The target is an SMI1/KNR4 family protein from Streptosporangiaceae.

Target sequence: MNEQRPELPRDRWREFFDAMTRDYEGADVTIEELRKDFGDLYEAERLPLAYLEYDPKDDQFSVGVGGRDGRYPVVLRHAVDHPRTILADVVGQGEQRAFDVYDAEGDQTIVTVYLVETPETAYA

Starting minibinder sequence: SEELREATELFVRAGLAFVKGKSEEHARKLREIRDMLERGEPLKDIAREAVPLIDELFVFLDRNPTKFTPSFIAFLKVLKEDLEELIAQ

Predicted starting complex, target first:
Amino acid sequence: MNEQRPELPRDRWREFFDAMTRDYEGADVTIEELRKDFGDLYEAERLPLAYLEYDPKDDQFSVGVGGRDGRYPVVLRHAVDHPRTILADVVGQGEQRAFDVYDAEGDQTIVTVYLVETPETAYA
Amino acid sequence: SEELREATELFVRAGLAFVKGKSEEHARKLREIRDMLERGEPLKDIAREAVPLIDELFVFLDRNPTKFTPSFIAFLKVLKEDLEELIAQ
């Protein structure tokens, strides 16, 4: 029986991403945005995690990369307004964890957190 | 310093993402800086090449804004200041 990436309950989003930020400080992350009907696919490949956040007041998920020591602002901030569904890898086995954020329009943001580094392939 | 070198590497990686499919000229210049970093060239020499490129990117980003542009501009301003300080030493 294969494990699936379960849906994260909305009332757990804020604390889940706060914990991820603490637990994976400085880990490399990749951010992919997949749009069904538009051509603006954007990626950030293997940049160091600054934060993961769900803000219930603004109903916004965001991820920032770079700048984690406070000297440099985050290099890139990706936000999803009014996220509808978040699927999260609850079992962080092996080299990575991933989660998907879907907005109301069905566009998908995939965030992958790398737990084990392979530096020569990351820069090739 | 090691922090400044890491920030310069981050500049190159993020910069290539911003110019992808929009400016081969800027992509080529970013790859030249990446190559200098990979060869282990002195960071002061890299900074002399990177600072003018950052100025070119300010113009590019103003003309080609995305939702990520404000954060990248803020990062570039801090990085440019540090690189200029290094050049002046």

All the structures and binding effects here are computed rather than measured, so they could be mistaken.

We begin with Asp35→Glu in the binder's second helix, where the aspartate makes no lasting contact with the target. Set against the starting design, this mutant gives essentially no change in predicted affinity. The glutamate finds no partner on the target either, so a longer side chain of the same charge presumably has little to affect. The starting design remains the running best.

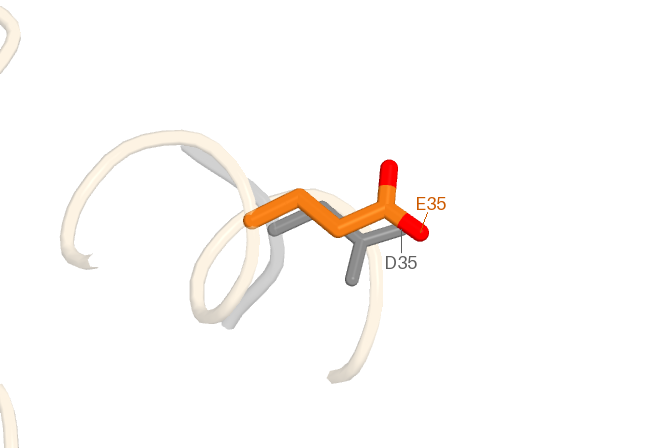
Asp35→Glu, with the old side chain in gray and the new one in orange; target residues are blue in close-ups, but none is near enough to appear here. In every panel, a dashed line is a polar contact in that particular model; the description keeps to bonds found in a majority of the models.

Next is Glu3→Asp in the first helix. The glutamate rests on the target's Tyr72 and lies near the like charge of its Asp69. The prediction reads as a probably neutral change. The aspartate forms a salt bridge with target Arg71, and binder Lys67 settles against target His78. But the packing on Tyr72 goes and the like charge is still close, so gains and losses may cancel. We keep Glu3.

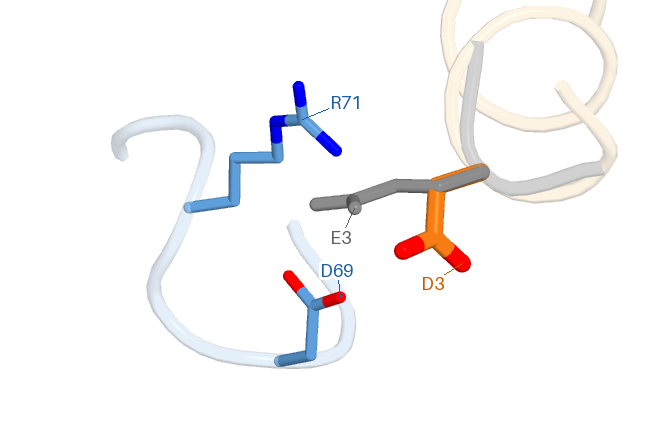
Glu3→Asp beside target Asp69 and Arg71, with the old binder laid onto the new pose.

In the fourth helix, the binder is changed by Ser71→Tyr. The serine hydrogen-bonds to the backbone of target Val75 and Arg77. What follows for modelled binding is no net effect. The tyrosine gives up those bonds and lies against Arg77, which suggests that ring packing roughly compensates for them. Ser71 stays.

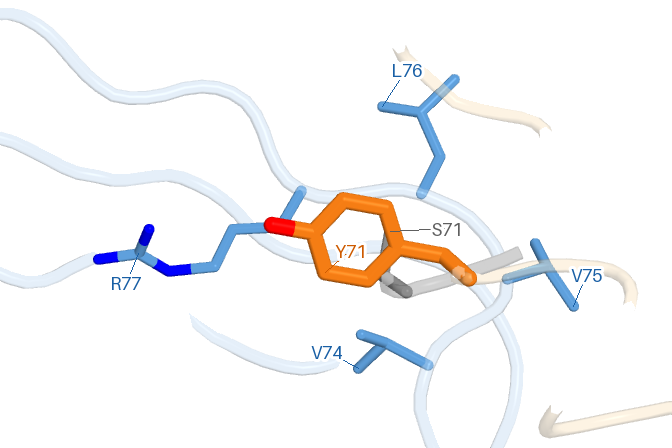
Ser71→Tyr with target Val74, Val75, Leu76 and Arg77.

Now take Lys67→His, in a binder loop where the lysine only grazes target Glu33, His78 and Ala79. Binding-wise, the mutant is predicted to be about unchanged. The histidine merely brushes target Glu43, so one marginal contact seems to have replaced another, and we leave the lysine in place.

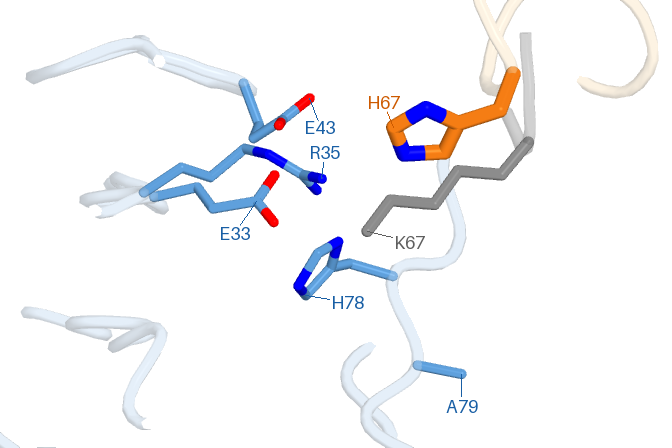
Lys67→His with target Glu33, Arg35, Glu43, His78 and Ala79.

Back in the fourth helix, Leu79→Glu replaces a leucine that sits against the target's Tyr72. This mutant shows reduced binding in the prediction. It cannot be placed on the target with confidence, so we have no new contacts to read. A plausible reason is that a carboxylate is costly to shield from water and covers an aromatic ring less well than leucine does. The edit is dropped.

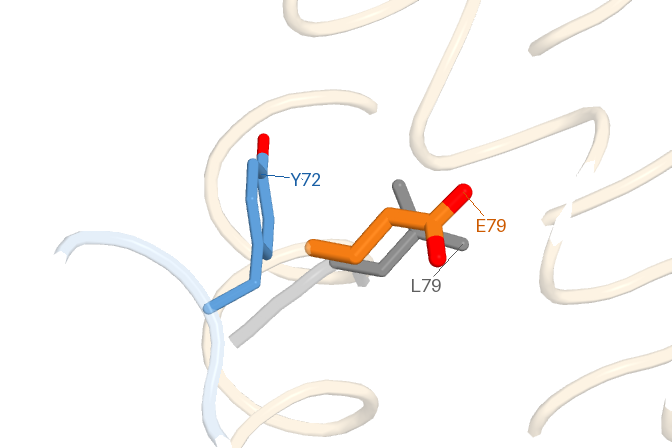
Leu79→Glu near target Tyr72, with the mutant laid onto the earlier design's pose.

On the same helix we have Phe72→Arg. The binder's phenylalanine leans on target Val75, and their backbones share a hydrogen bond. Placed in the running best, the edit seems unfavorable to predicted binding. No reliable bound arrangement emerges. Arginine could in principle make the same backbone bond, so the likelier trouble is a charged, flexible side chain where a ring covered the nonpolar valine. We keep Phe72.

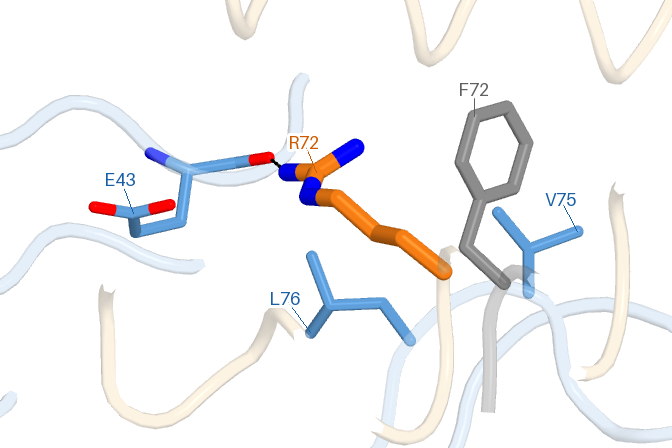
Phe72→Arg with target Glu43, Val75 and Leu76.

Phe68→Tyr adds a hydroxyl to a ring in the fourth helix that lies across target Leu76, Arg77 and His78. Set against the running best, this mutant gives a gain in predicted affinity. The tyrosine keeps that packing, extends it to target Glu43 and hydrogen-bonds to His78, while binder Ser71 comes to rest on Leu76. The benefit probably comes from adding a polar contact without giving up the ring's fit. Tyr68 is carried forward in the new running best.

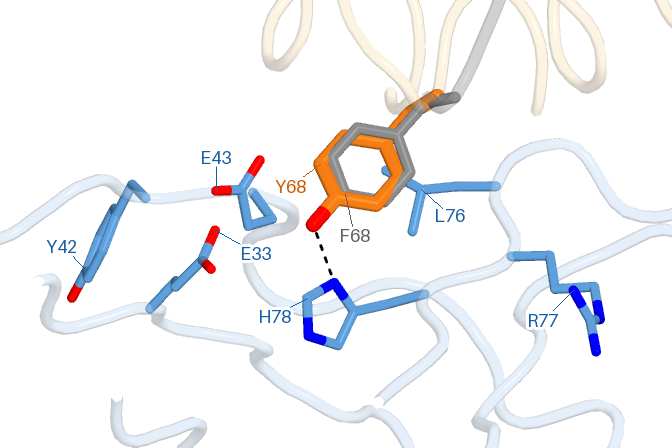
Phe68→Tyr with target Glu33, Tyr42, Glu43, Leu76, Arg77 and His78.

Over in the first helix, Ala14→Tyr replaces a methyl group that touches target Val75. The prediction reads as probably a much worse binder. The mutant has no trustworthy position on the target, so the reason has to be inferred. The helix likely approaches the target so closely here that an alanine fits and an aromatic ring does not. Ala14 stays.

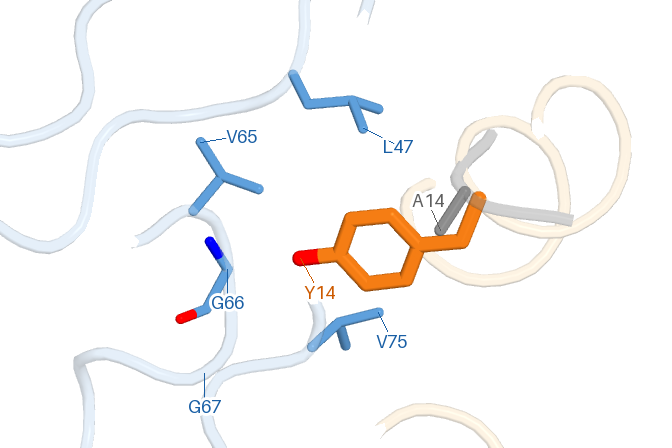
Ala14→Tyr with target Leu47, Val65, Gly66, Gly67 and Val75.

One turn along, the binder is changed by Ala17→Asn, where the alanine has no consistent contact with the target. What follows for modelled binding is a large enhancement. The asparagine hydrogen-bonds to the backbone of target Glu45 and nestles against both Glu45 and Leu47, although binder Ser71 loses its packing on target Leu76. The amide apparently spans a gap that alanine could not and gives the target's strand a polar partner. Asn17 joins Tyr68 in the running best.

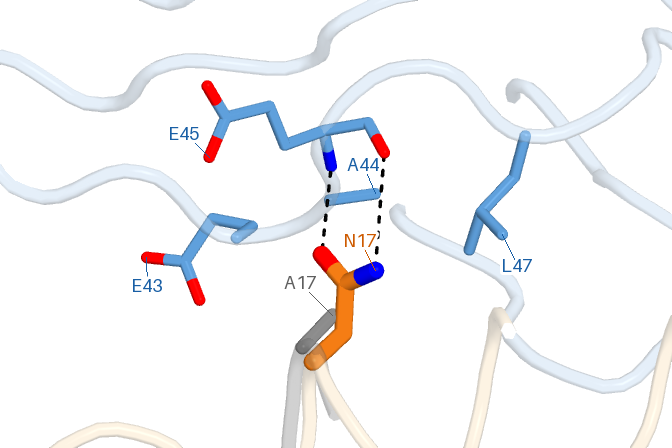
Ala17→Asn with target Glu43, Ala44, Glu45 and Leu47.

At the same position, Asn17→Leu swaps that amide, with its contacts to target Glu45 and Leu47, for a nonpolar group of similar size. Binding-wise, the mutant is predicted to be impaired. Leucine touches target Ala44 instead and cannot make the side-chain hydrogen bond. Binder Lys20 also loses its salt bridge to Glu45, and binder Tyr68 shifts from target Glu43 to Tyr42. New packing of binder Arg13 on Leu47 and a salt bridge from binder Glu81 to target Arg71 apparently fail to compensate. Polarity seems to matter here as well as size, and we keep Asn17.

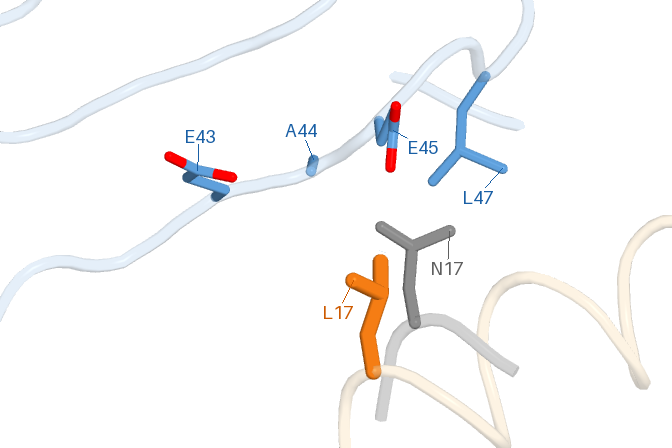
Asn17→Leu with target Glu43, Ala44, Glu45 and Leu47.

Next door is Phe18→Tyr, where the binder's ring only just reaches target Val75 and Leu76. This mutant shows improved binding in the prediction. The tyrosine hydrogen-bonds to the backbone of Val75, so its hydroxyl probably turns a glancing approach into a specific contact. The running best now carries Asn17, Tyr18 and Tyr68.

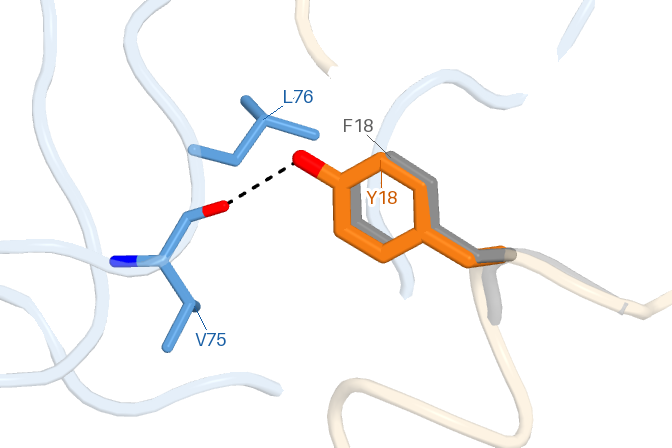
Phe18→Tyr with target Val75 and Leu76.

We return to the fourth helix for Val78→Trp. The valine sits against Arg71 and Tyr72 in a target loop. Set against the running best, this mutant gives a large loss in predicted affinity. The tryptophan lies on target Tyr72 and Pro73, and binder Glu3, Leu10 and Phe75 pick up packing on that loop. However, binder Leu79 leaves Tyr72, binder Asp82 loses its salt bridge to Arg71, and binder Asn17 comes off target Leu47. The bulky ring seems to shift the interface, trading useful contacts for poorer ones. Val78 stays.

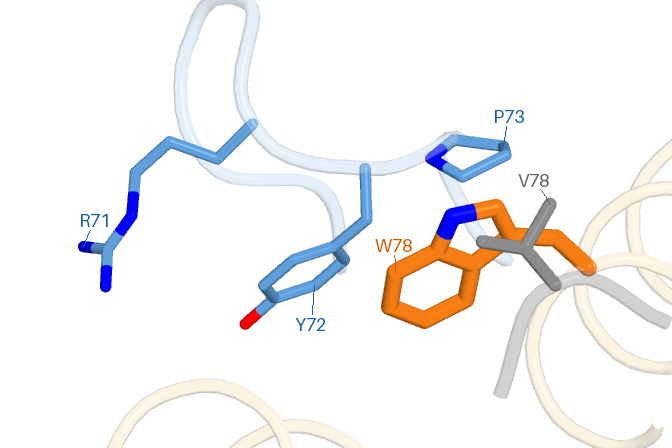
Val78→Trp with target Arg71, Tyr72 and Pro73.

Glu38→His takes us to the second helix, where the glutamate has no stable partner on the target. The prediction reads as a probably neutral change. Histidine finds none either, which is presumably why removing the negative charge matters so little. The running best is unaltered.

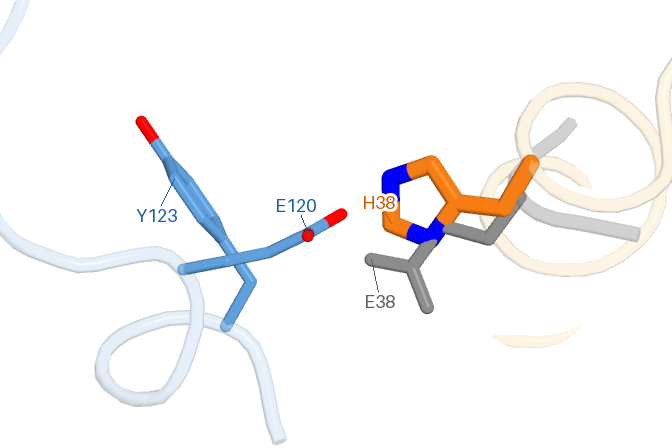
Glu38→His with target Glu120 and Tyr123.

Now the binder is changed by Asp82→Gln. This fourth-helix aspartate forms a salt bridge with target Arg71 and a hydrogen bond with target Tyr72. What follows for modelled binding is no net effect. Glutamine replaces those contacts with a hydrogen bond to Arg71, and binder Val78 loses touch with that arginine. A neutral polar partner appears to suffice, so the lost salt bridge alone is unlikely to explain the Trp78 result. We keep Asp82.

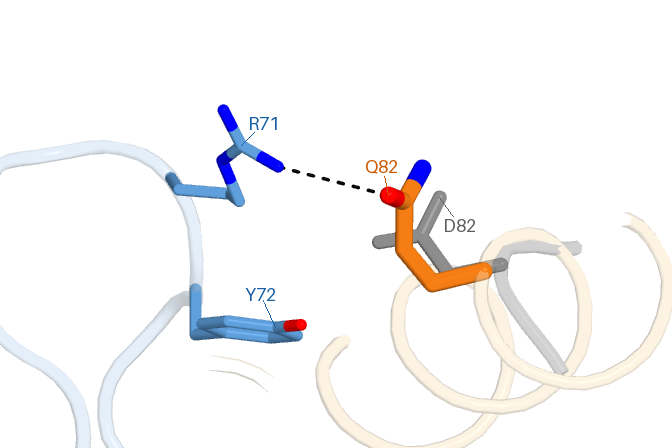
Asp82→Gln with target Arg71 and Tyr72.

Phe75→Tyr, also in the fourth helix, alters a ring that rests on target Tyr72 and Val75. Binding-wise, the mutant is predicted to be about unchanged. The tyrosine keeps that packing and also touches target Pro73. Unlike the binder's Tyr18 and Tyr68, it gains no hydrogen bond to the target, which may be why this hydroxyl adds so little. Phe75 stays.

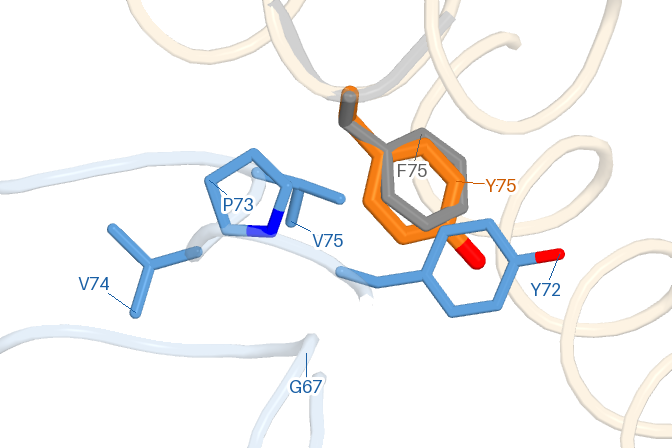
Phe75→Tyr with target Gly67, Tyr72, Pro73, Val74 and Val75.

Glu38→Arg reverses the charge of the second-helix glutamate that has no steady hold on the target. This mutant shows essentially unchanged binding in the prediction. The arginine only skims target Glu120 and Ala124. Together with the histidine mutant, this suggests a position too peripheral for charge to count, and the edit is not kept.

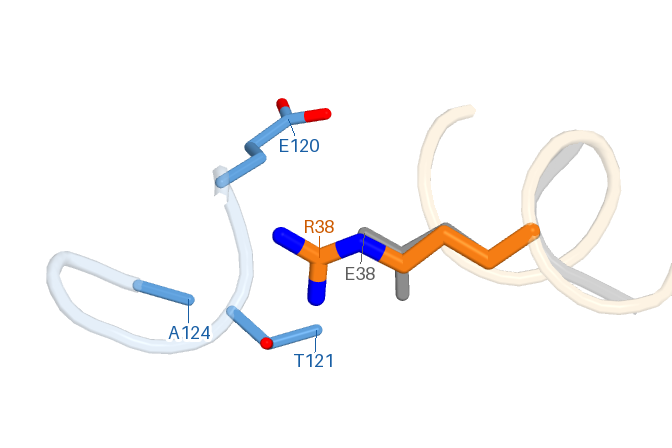
Glu38→Arg with target Glu120, Thr121 and Ala124.

Asn17→Ser shortens the first-helix side chain that bonds to the backbone of target Glu45 and lies against Glu45 and Leu47. Placed in the running best, the edit seems unfavorable to predicted binding. Serine makes only faint contact with target Ala44 and Glu45. It is polar but probably too short to reach the backbone, whereas leucine has the length without the polar group. We keep Asn17, which offers both.

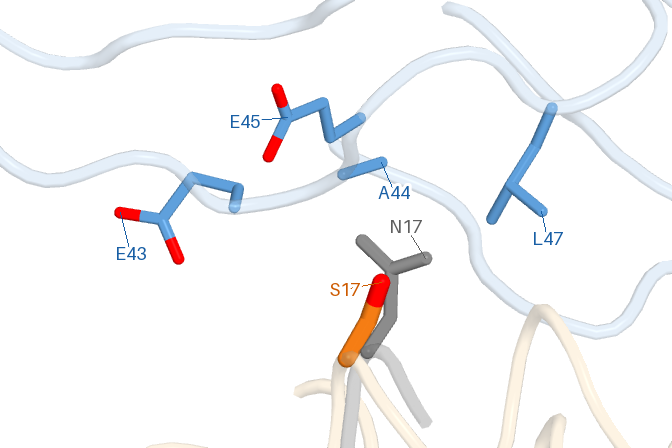
Asn17→Ser with target Glu43, Ala44, Glu45 and Leu47.

The best design overall therefore carries Ala17→Asn, Phe18→Tyr and Phe68→Tyr. It is predicted to bind far better than the starting design, and its interface is modelled with confidence.

Final sequence: SEELREATELFVRAGLNYVKGKSEEHARKLREIRDMLERGEPLKDIAREAVPLIDELFVFLDRNPTKYTPSFIAFLKVLKEDLEELIAQ

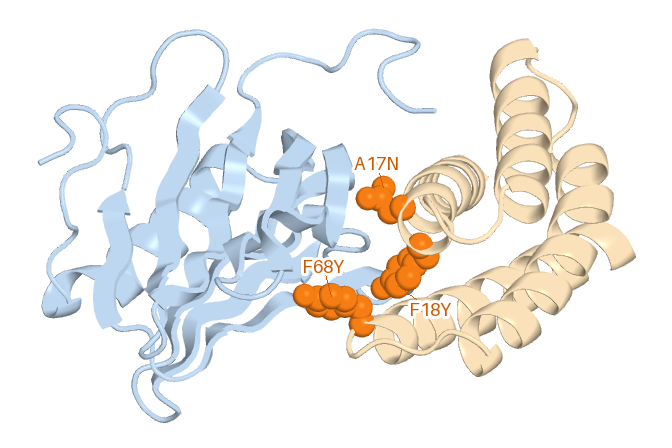
The whole final complex, with the target in pale blue, the binder in pale orange and the side chains that differ from the start as orange spheres.

So what does this target want? The predictions favor a close nonpolar fit from the binder's first and fourth helices. Binder Leu10, Ala14, Phe72 and Phe75 gather around target Val75, while binder Ala7, Phe75, Val78 and Leu79 cover target Tyr72. Among the residues tried, that means a small side chain at binder position 14, a compact one at 78, a hydrophobic one at 79 and aromatic rings at 72 and 75.

Around that core, the predictions favor hydrogen-bonding groups with enough reach: binder Asn17 to the backbone of target Glu45, Tyr18 to the backbone of target Val75, and Tyr68 to target His78. Binder position 82 can meet target Arg71 with either aspartate or glutamine. Binder Arg13 and Lys20 form salt bridges with target Asp28 and Glu45 respectively, though no mutant tests them directly.

The edits tried at binder positions 3, 35, 38, 67 and 71 make little predicted difference. What the predictions would have us avoid is charge in place of the hydrophobic residues at 72 and 79, a large ring at 14 or 78, and a side chain at 17 that is too short or too nonpolar to bond to the target's backbone.